# Shaping a nanobody against an AlkB-like domain

The target is an alpha-ketoglutarate-dependent dioxygenase AlkB-like domain-containing protein from Protostomia.

Target sequence: MCTSHEDAANDLSENMLIFEDFITKQEETALMNEIEPYMRRLRYEHDHWDDAIHGYRETERRNWNEENSKVLKRVQDVAFPPPTAKLAYVHILDLQKTGYIKPHIDAVRFCGNTIAGLSLLSSSVMRLVHDKQKDKYADFLLKRRSLYIMRDKARYDYTHEVLDEDNSKFKGEIVPRERRISVILRNEPDPEREEDFKS

Starting nanobody, numbered sequentially along the chain: QVQLQESGGGLVQAGGSLRLSCAASGTPSSVYIMGWYRQAPGKQREWVAGILNSGLTQYADFVKGRFTISRDNAKNTVFLQMNSLKPEDTAVYYCNRASIIGEKGPGPWGKGTQVTVSS

Modelled complex:
């Protein structure tokens, strides 16, 4: 974590967790073998209808082979301890070399307090910026084969983005952008955030 | 590019039912939230119900138990079954989509479909 502000470090140190080498090279290959035939048939989109994502393609998947189900269960066990209700679909986002994700907060009506993502194929830099205090931010290096877990304050109070080629740096070092696959798991929405359901 | 067309509105007596349809054309492969919204004269547009591609549904409190959102993926159509209608449900109803990635509201609004509930 590389932060601009001590208060950002306090907010995020327990709410944005990075597990390097969470999957092996063999496990990455197995996931890609199941993902790629389906993903390869999709065209890359260059403009999202809400302008949030550029140079991407995406799909959802519920059913996985036995080997990959074991990998995803490891993610679920770390990210969504009981009694957390997980969403059944896994979101797969393919971001091309020139692709990027603009600052956003995932939809609160349909996603709970925890977002977990596996990074496949390449490393990237994720920037979290406090939604109301724009000088509070932190950068995270999402290394290839790492797992991130974004919870609570990090999930709700900070926008997150994936930096584009021109801005992809971590602690002063360039992090080259290449094709990146995110395997994203989410839990069910929190009914106690009813205020967000009204808008 | 997804294009949405609302239909199924009309005039109905209180206690009656209507079924709204939202036909979508365009790309099928995303984690989209399809939603119904409504706007009564002189009021702000408000969210009514939504459905994720997975089938997960959510409802505003004022319609819970009376309205049911569903989808037919083969026809790219989302439905809103409205039962036990009240005069307060009178509004223009719109469908729109949102993204699970981002909290940006829905895109451009269509003409919608008028629902009028007489007492």
């Amino acid at each position: 974590m590389c932060t601009s502000h001590e208060d950002a470090a306090n907010d995020l140190s327990e709410n944005m967790l990075i597990f390097e080498d969470f999957i092996t090279k063999q496990e990455e290959t197995a996931l890609m073998n199941e993902i790629e035939p389906y993903m390869r048939r999709l065209r890359y989109e260059h403009d999202h209808w809400d302008d949030a994502i550029h140079g991407y393609r995406e799909t959802e998947r519920r059913n996985w082979n036995e080997e990959n189900s074991k990998v995803l269960k490891r993610v679920q066990d770390v990210a969504f301890p009981p009694p957390t209700a997980k969403l059944a679909y896994v979101h797969i986002l393919d971001l091309q070399k020139t692709g990027y994700i603009k600052p956003h907060i995932d939809a609160v009506r349909f996603c709970g307090n925890t977002i977990a993502g596996l990074s496949l194929l390449s490393s990237s830099v994720m920037r979290l910026v406090h939604d109301k205090q724009k000088d509070k931010y932190a950068d995270f290096l999402l290394k290839r084969r790492s797992l991130y877990i974004m919870r609570d304050k990090a999930r709700y109070d900070y926008t997150h983005e994936v930096l584009d080629e021109d801005n992809s740096k971590f602690k002063g070092e360039i992090v080259p952008r290449e094709r990146r696959i995110s395997v994203i798991l989410r839990n069910e929405p929190d009914p106690e955030r009813e205020e967000d359901f009204k808008s | 590019q997804v294009q949405l067309q609302e239909s199924g509105g009309g005039l109905v007596q209180a206690g009656g039912s209507l079924r709204l349809s939202c036909a979508a054309s365009g790309t099928p492969s995303s984690v989209y939230i399809m939603g119904w919204y409504r706007q009564a004269p002189g009021k702000q547009r408000e969210w009514v119900a939504g459905i994720l591609n997975s089938g997960l549904t959510q409802y505003a409190d004022f319609v819970k138990g009376r309205f049911t959102i569903s989808r037919d993926n083969a026809k790219n159509t989302v439905f809103l079954q409205m039962n036990s209608l009240k005069p307060e449900d009178t509004a223009v109803y719109y469908c729109n989509r949102a993204s699970i990635i981002g909290e940006k509201g829905p895109g451009p609004w269509g003409k919608g479909t008028q629902v009028t509930v007489s007492s």

All structures and outcomes here are computed, not measured, with each design judged at its predicted interface.

## Ile101→Arg/Gly102→Arg

What do two neighboring arginines in CDR3 do? The modelled interaction gets much stronger. Ile101 offered nonpolar contact with target Ile53, His91 and His104, while Gly102 only grazed the surface. Arg101 keeps Ile53 and His104 and forms salt bridges with target Asp50 and Glu58. Arg102 pairs with target Asp51 and hydrogen-bonds to the Pro103 backbone. Positive charge probably suits this acidic patch. Both substitutions carry forward in the incumbent, the best design so far.

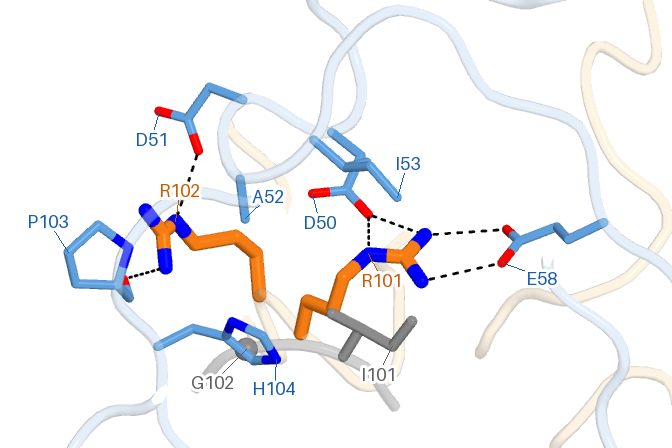
Ile101→Arg/Gly102→Arg near target Asp50, Asp51 and Glu58, with old side chains gray, new ones orange and target residues blue. Each close-up shows one of several predicted models, with close polar atoms joined by dashes; the text goes by what most predictions agree on, which may be fewer bonds.

## Tyr32→Asp/Ile33→Tyr

How does CDR1 take an acid and a relocated aromatic ring? This design comes out behind in the prediction. Asp32 retains Tyr32's contact with target Trp49 and hydrogen-bonds to it and His48; Tyr33, like isoleucine, meets target Phe110. But the nanobody moves, pulling its Val31 off target Glu60 and His91, which may outweigh the new bonds.

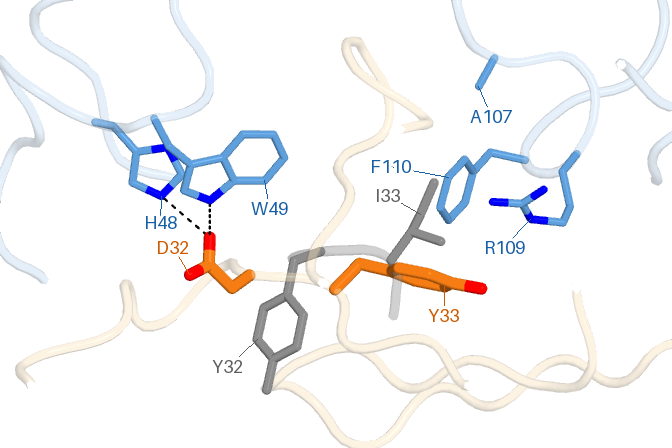
Tyr32→Asp/Ile33→Tyr beside target His48, Trp49 and Phe110.

## Leu52→Asp/Arg97→Gln

What about an acid in CDR2 and one less charge in CDR3? The result is a predicted loss. Leu52 lay against target Phe110 and Arg97 against target Trp49. Neither replacement holds a lasting contact, and the binder repositions. Shorter polar side chains plausibly cover these aromatic rings poorly.

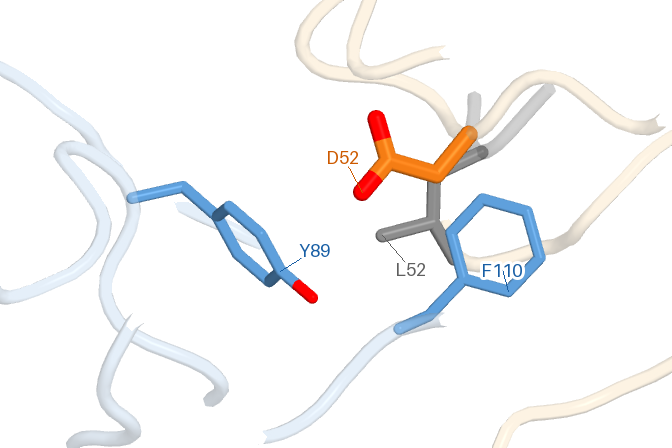
Leu52→Asp with target Tyr89 and Phe110.

## Ser29→Tyr/Leu56→Phe/Arg101→Pro/Arg102→Asn

Where do two added rings and a rewritten CDR3 lead? The calculation strongly disfavors them and finds no reliable placement, so new contacts are unknown. In the incumbent, Ser29 hydrogen-bonds to target Glu58 and Leu56 touches target Leu87 and Phe110. Losing the arginines' salt bridges is a likely cost, since proline and asparagine carry no charge.

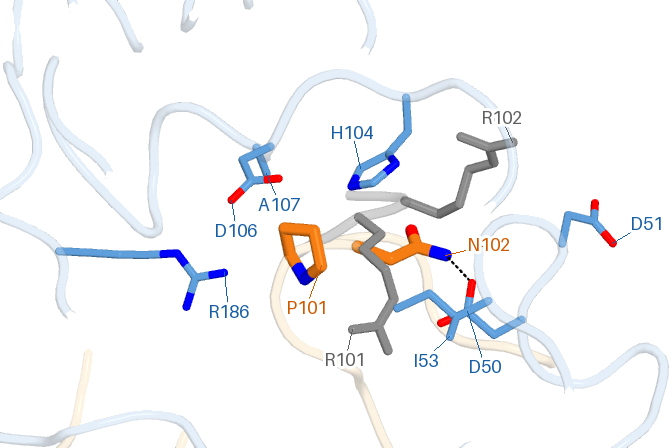
Arg101→Pro/Arg102→Asn near target Asp50, Asp51 and His104.

## Pro28→Val/Tyr32→Lys/Gly50→Ala/Ser99→Thr

How does a lysine fare alongside three smaller changes? The design is far inferior by the score. Position 28 stays uninvolved, Lys32 adds a salt bridge to target Glu45, Ala50 meets target Phe110 more fully than glycine did, and Thr99 keeps serine's hydrogen bond to target Asp50. Yet the binder settles differently, with Val31 leaving target Glu60 and His91 and Leu56 leaving Phe110. A new salt bridge does not guarantee a better interface.

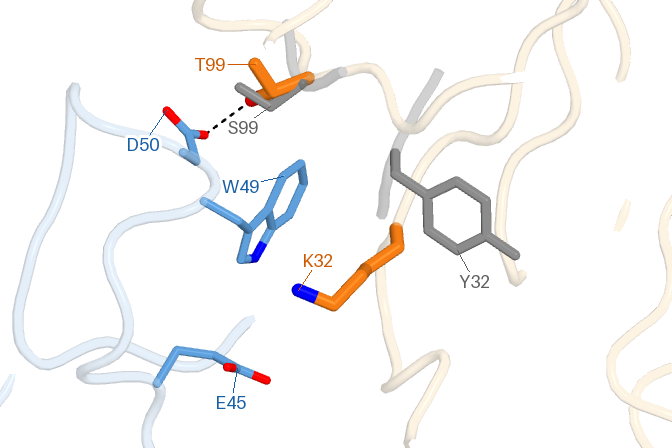
Ser99→Thr/Tyr32→Lys with target Glu45, Trp49 and Asp50.

## Val31→Thr/Arg101→Ser

What happens with a hydroxyl at each of these positions? The modelled interaction gets much weaker. Val31 rested on target Glu58, Thr59, Glu60 and His91; Thr31, similar in shape but more polar, finds no stable partner as the binder moves. Ser101 keeps only target His104, giving up arginine's salt bridges. Either change could be responsible.

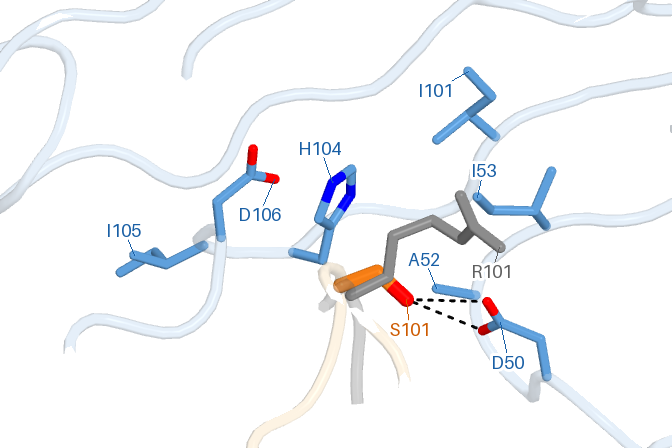
Arg101→Ser near target Asp50, Ile53 and His104.

## Pro28→Gly/Ser29→Thr/Ile33→Val/Arg97→Thr

Is a set of compact side chains better or worse? It brings a large predicted loss. Gly28 skims target Tyr38, and Val33 preserves the contact with target Phe110. However, Thr29 lacks serine's hydrogen bond to target Glu58, and Thr97 hardly reaches target Trp49, where arginine lay. The altered docking also lifts binder Val31 off the target's Glu58–Glu60 strand.

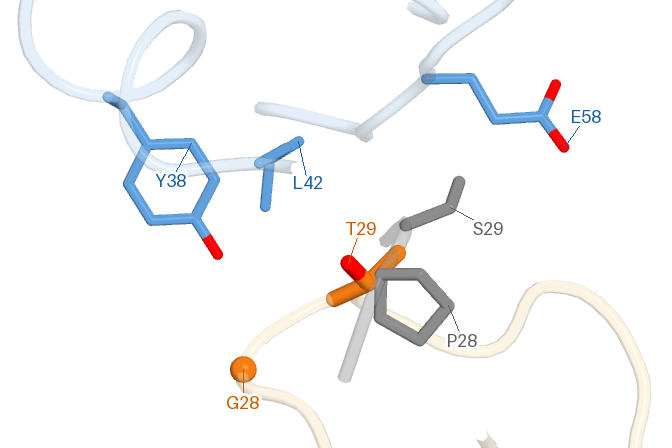
Ser29→Thr/Pro28→Gly near target Tyr38, Leu42 and Glu58, with the old binder overlaid on the new pose.

## Leu52→Glu/Arg101→Pro

What comes of pairing glutamate in CDR2 with proline in CDR3? The design falls far behind in the prediction, with no trustworthy arrangement to inspect. It gives up Leu52's nonpolar contact with target Phe110 and Arg101's bridges to target Asp50 and Glu58. Making the binder more negative may be costly against this acidic surface, and proline may also distort the loop.

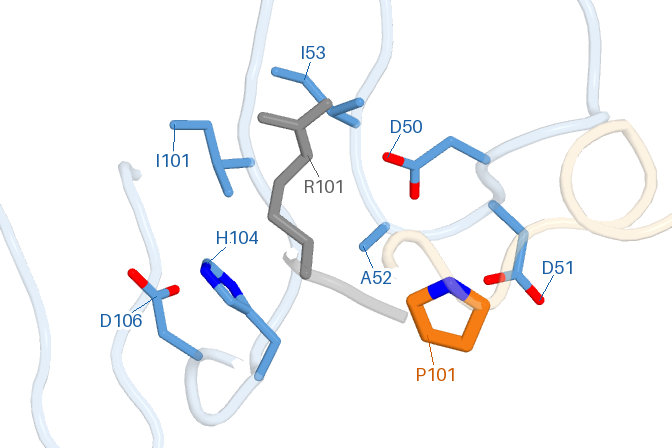
Arg101→Pro near target Asp50, Ile53 and His104, overlaid on the incumbent's pose.

## Gly50→Trp/Arg102→Thr

How does added bulk in CDR2 combine with a shorter CDR3 residue? The calculation disfavors the pair. Trp50 lies against target Arg109 and Phe110, far more contact than glycine made. Thr102 gains a backbone hydrogen bond with target Arg109 but loses arginine's bridge to Asp51. The binder also reorients, and its Tyr32 replaces Val31 on the target's Glu58–Glu60 strand.

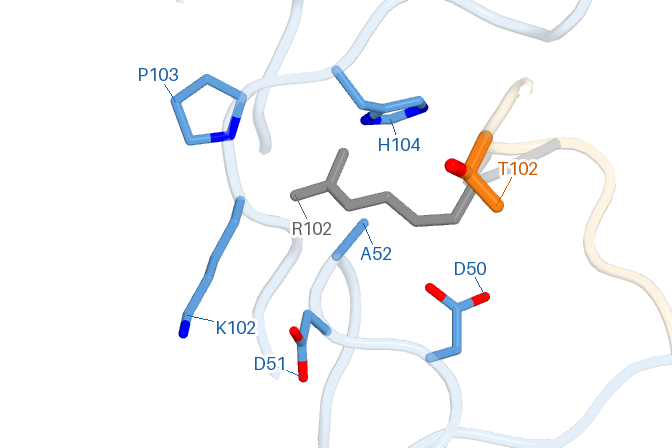
Arg102→Thr near target Asp51, Ala52 and Pro103.

## Leu52→Glu/Arg101→Pro/Lys104→Gly/Pro106→Gly

What if two CDR3 glycines join the glutamate and proline? The outcome is a large predicted loss, again without a dependable model of the complex. Lys104 only brushed target Ser199, while Pro106 rested on target Trp49. The other two substitutions already fared badly without the glycines, so this says little about positions 104 and 106.

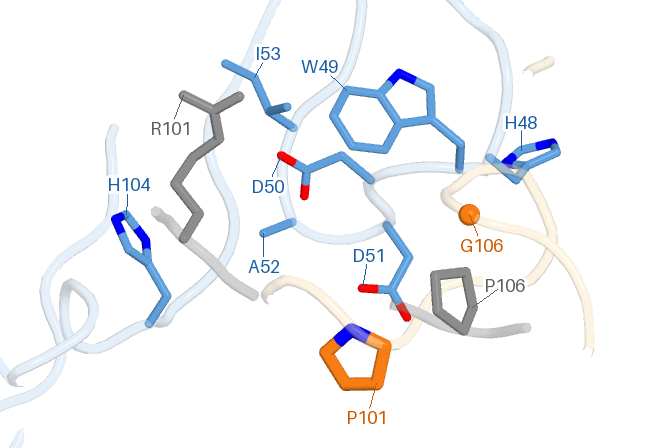
Arg101→Pro/Pro106→Gly near target Trp49, Asp50 and Asp51, overlaid on the incumbent's pose.

## Ser29→Pro/Val31→Thr/Ile33→Val/Leu56→Gly

What follows from reshaping CDR1 and trimming CDR2? The modelled interaction weakens sharply. Pro29 cannot supply serine's hydrogen bond to target Glu58, and Thr31 only skims the target where valine sat firmly. Val33 and Gly56 lose their predecessors' hold on target Phe110 as the binder shifts. The reduced nonpolar contact probably contributes.

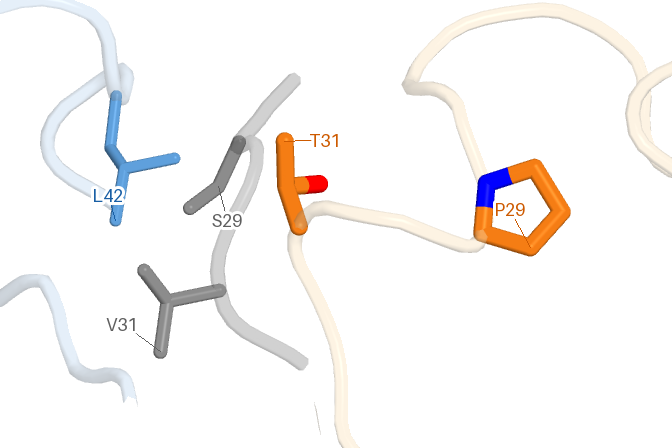
Val31→Thr/Ser29→Pro near target Leu42, with the old binder overlaid on the new pose.

## Ser29→Arg/Ser54→Phe/Ala98→Ser/Pro106→Arg

How do two more arginines, a phenylalanine and a serine fare? They come out ahead in the prediction. Arg106 trades proline's contact with target Trp49 for a salt bridge to Asp51. Arg29 moves to target Leu42, and binder Ser30 takes over the hydrogen bond to target Glu58. Phe54 loses serine's backbone hydrogen bond to target Glu60, and position 98 stays peripheral. The new bridge may explain the gain, though nothing isolates it. All four enter the incumbent.

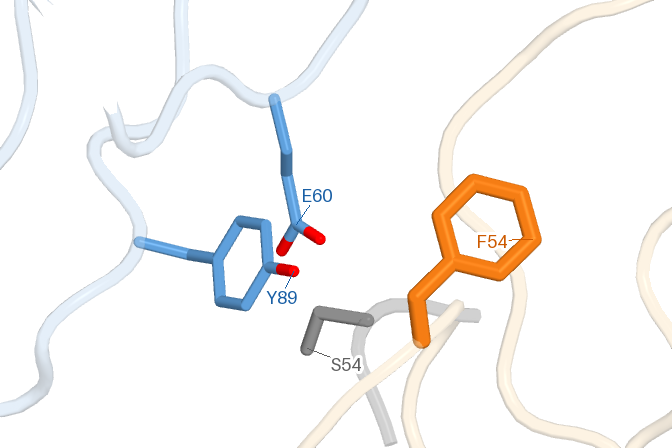
Ser54→Phe beside target Glu60 and Tyr89.

## Ser30→Thr/Leu52→Ala/Asn53→Ser/Phe54→Gly

What does a slimmer CDR2 do, together with a threonine in CDR1? This design is superior by the score. Asn53 and Phe54 only grazed target Glu60; Ser53 and the Gly54 backbone both hydrogen-bond to it, perhaps because smaller residues let the loop approach. Ala52 still meets target Phe110, so leucine's bulk appears unnecessary.

Where Ser30 bonded to target Glu58, Thr30 bonds to its backbone and touches Thr59. Binder Arg29 leaves target Leu42 for Trp49 and a salt bridge with Glu45. This becomes the incumbent.

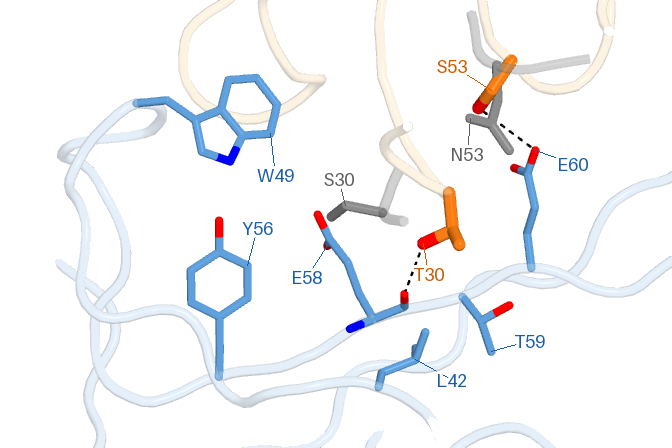
Ser30→Thr/Asn53→Ser along target Glu58, Thr59 and Glu60.

## Ser99→Arg/Lys104→Met

What if a positive charge moves from position 104 to 99? The calculation strongly disfavors this, and the docking becomes uncertain. Ser99 sat against target Trp49 and hydrogen-bonded to Asp50, while Lys104 touched target Ser199. Arginine may be too large at 99 despite the nearby acid, although the methionine could also matter.

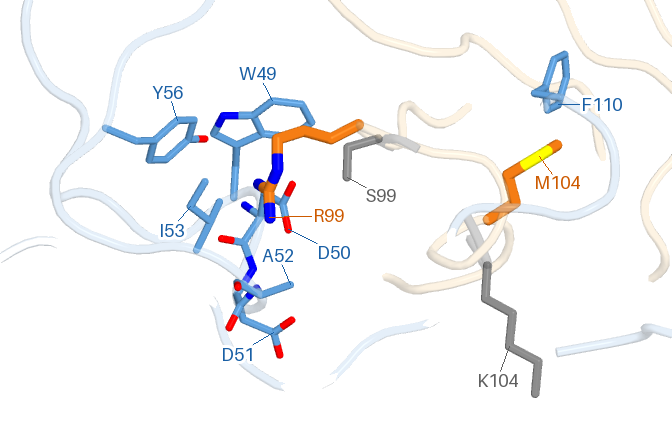
Ser99→Arg/Lys104→Met with target Trp49, Asp50 and Asp51, overlaid on the incumbent's pose.

## Arg29→Tyr/Leu56→Ile/Ile100→Leu/Arg106→His

How do two rings and two isomer swaps compare with the incumbent? The modelled interaction gets weaker. Ile56 and Leu100 keep their predecessors' contacts and add target Leu87 and Phe110, respectively. Tyr29 and His106, however, hold no lasting contact, giving up the salt bridges to target Glu45 and Asp51. Those lost charge pairs are the likelier cause.

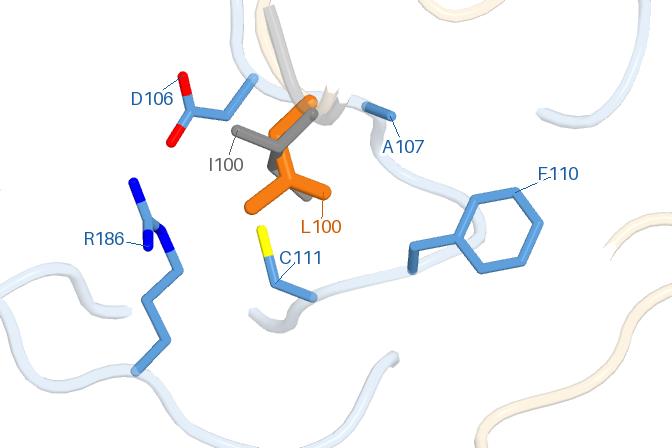
Ile100→Leu with target Asp106, Ala107, Phe110 and Arg186.

## Val31→Ser/Ala52→Leu/Arg97→Gln/Ile100→Gly

What happens when leucine returns while three other residues shrink? The design is far inferior by the score, and its placement is unreliable. Leu52 featured in earlier incumbents, so suspicion falls more on removing Val31 from the target's Glu58–Glu60 strand, Arg97 from target Trp49, and Ile100's side chain from target Asp106 and Arg186.

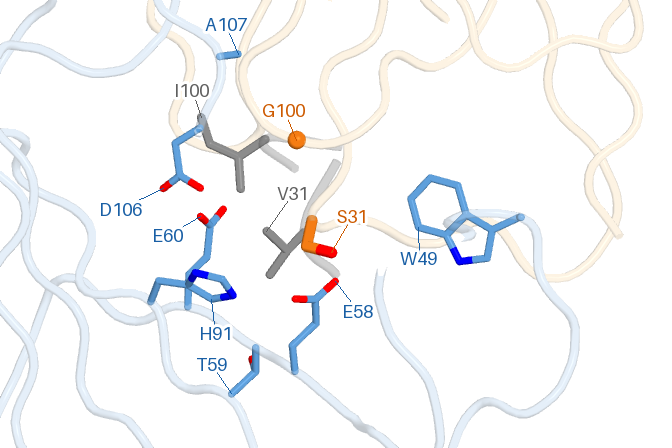
Val31→Ser/Ile100→Gly near target Glu58, Glu60, His91 and Asp106, overlaid on the incumbent's pose.

## Thr30→Asn/Val31→Ile/Tyr32→Leu/Leu56→Ala

Where does a reworked CDR1 with alanine at 56 land? It lands far behind in the prediction. Asn30 hydrogen-bonds to target Thr59 in place of the Glu58 backbone. Ile31 loses valine's contacts, while Leu32, replacing an uninvolved tyrosine, takes up target Glu58, Glu60 and His91. Ala56 scarcely reaches target Phe110, and binder Gly54 loses its bond to Glu60. Leu32 apparently cannot offset these losses.

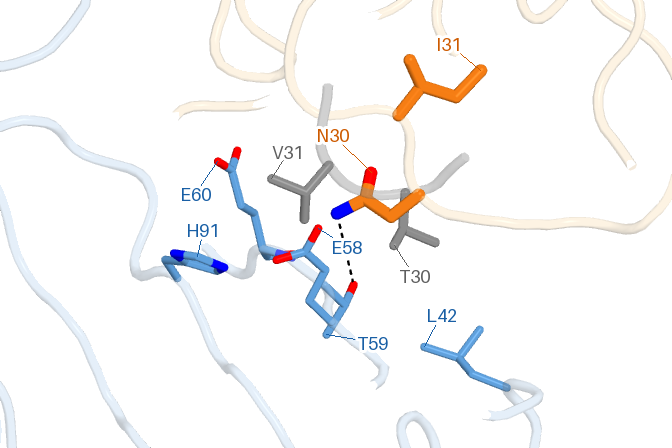
Thr30→Asn/Val31→Ile near target Glu58, Thr59, Glu60 and His91.

## What this target wants from a binder

The best design overall is the one made by Ser30→Thr/Leu52→Ala/Asn53→Ser/Phe54→Gly. It has a confidently modelled interface and a large predicted gain over the start.

Final sequence: QVQLQESGGGLVQAGGSLRLSCAASGTPRTVYIMGWYRQAPGKQREWVAGIASGGLTQYADFVKGRFTISRDNAKNTVFLQMNSLKPEDTAVYYCNRSSIRREKGRGPWGKGTQVTVSS

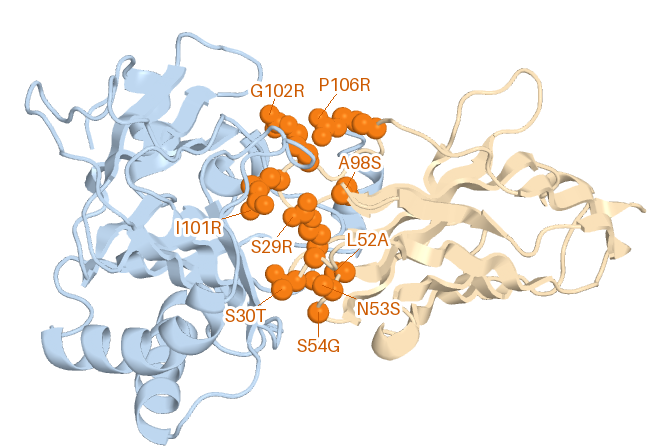
The final complex, target pale blue and binder pale orange, with side chains that differ from the start as orange spheres.

The predictions favor long, positive side chains facing the target's acids: binder Arg101 toward Asp50 and Glu58, Arg102 and Arg106 toward Asp51, and Arg29 toward Glu45. Along the target's Glu58–Glu60 strand, they favor a compact, nonpolar Val31 and small hydrogen-bonding residues in Thr30, Ser53 and Gly54.

Binder Ile33, Ala52 and Leu56 supply nonpolar contact with target Phe110, while Arg97 and a small Ser99 meet target Trp49. Position 100 accommodates isoleucine or leucine, each with a backbone hydrogen bond to target Ala107.

The calculation disfavors designs that remove those arginines, replace or dislodge Val31, put an acid at 52, shrink Leu56 or place arginine at 99. Because substitutions always came in groups, these preferences for individual positions remain inferences.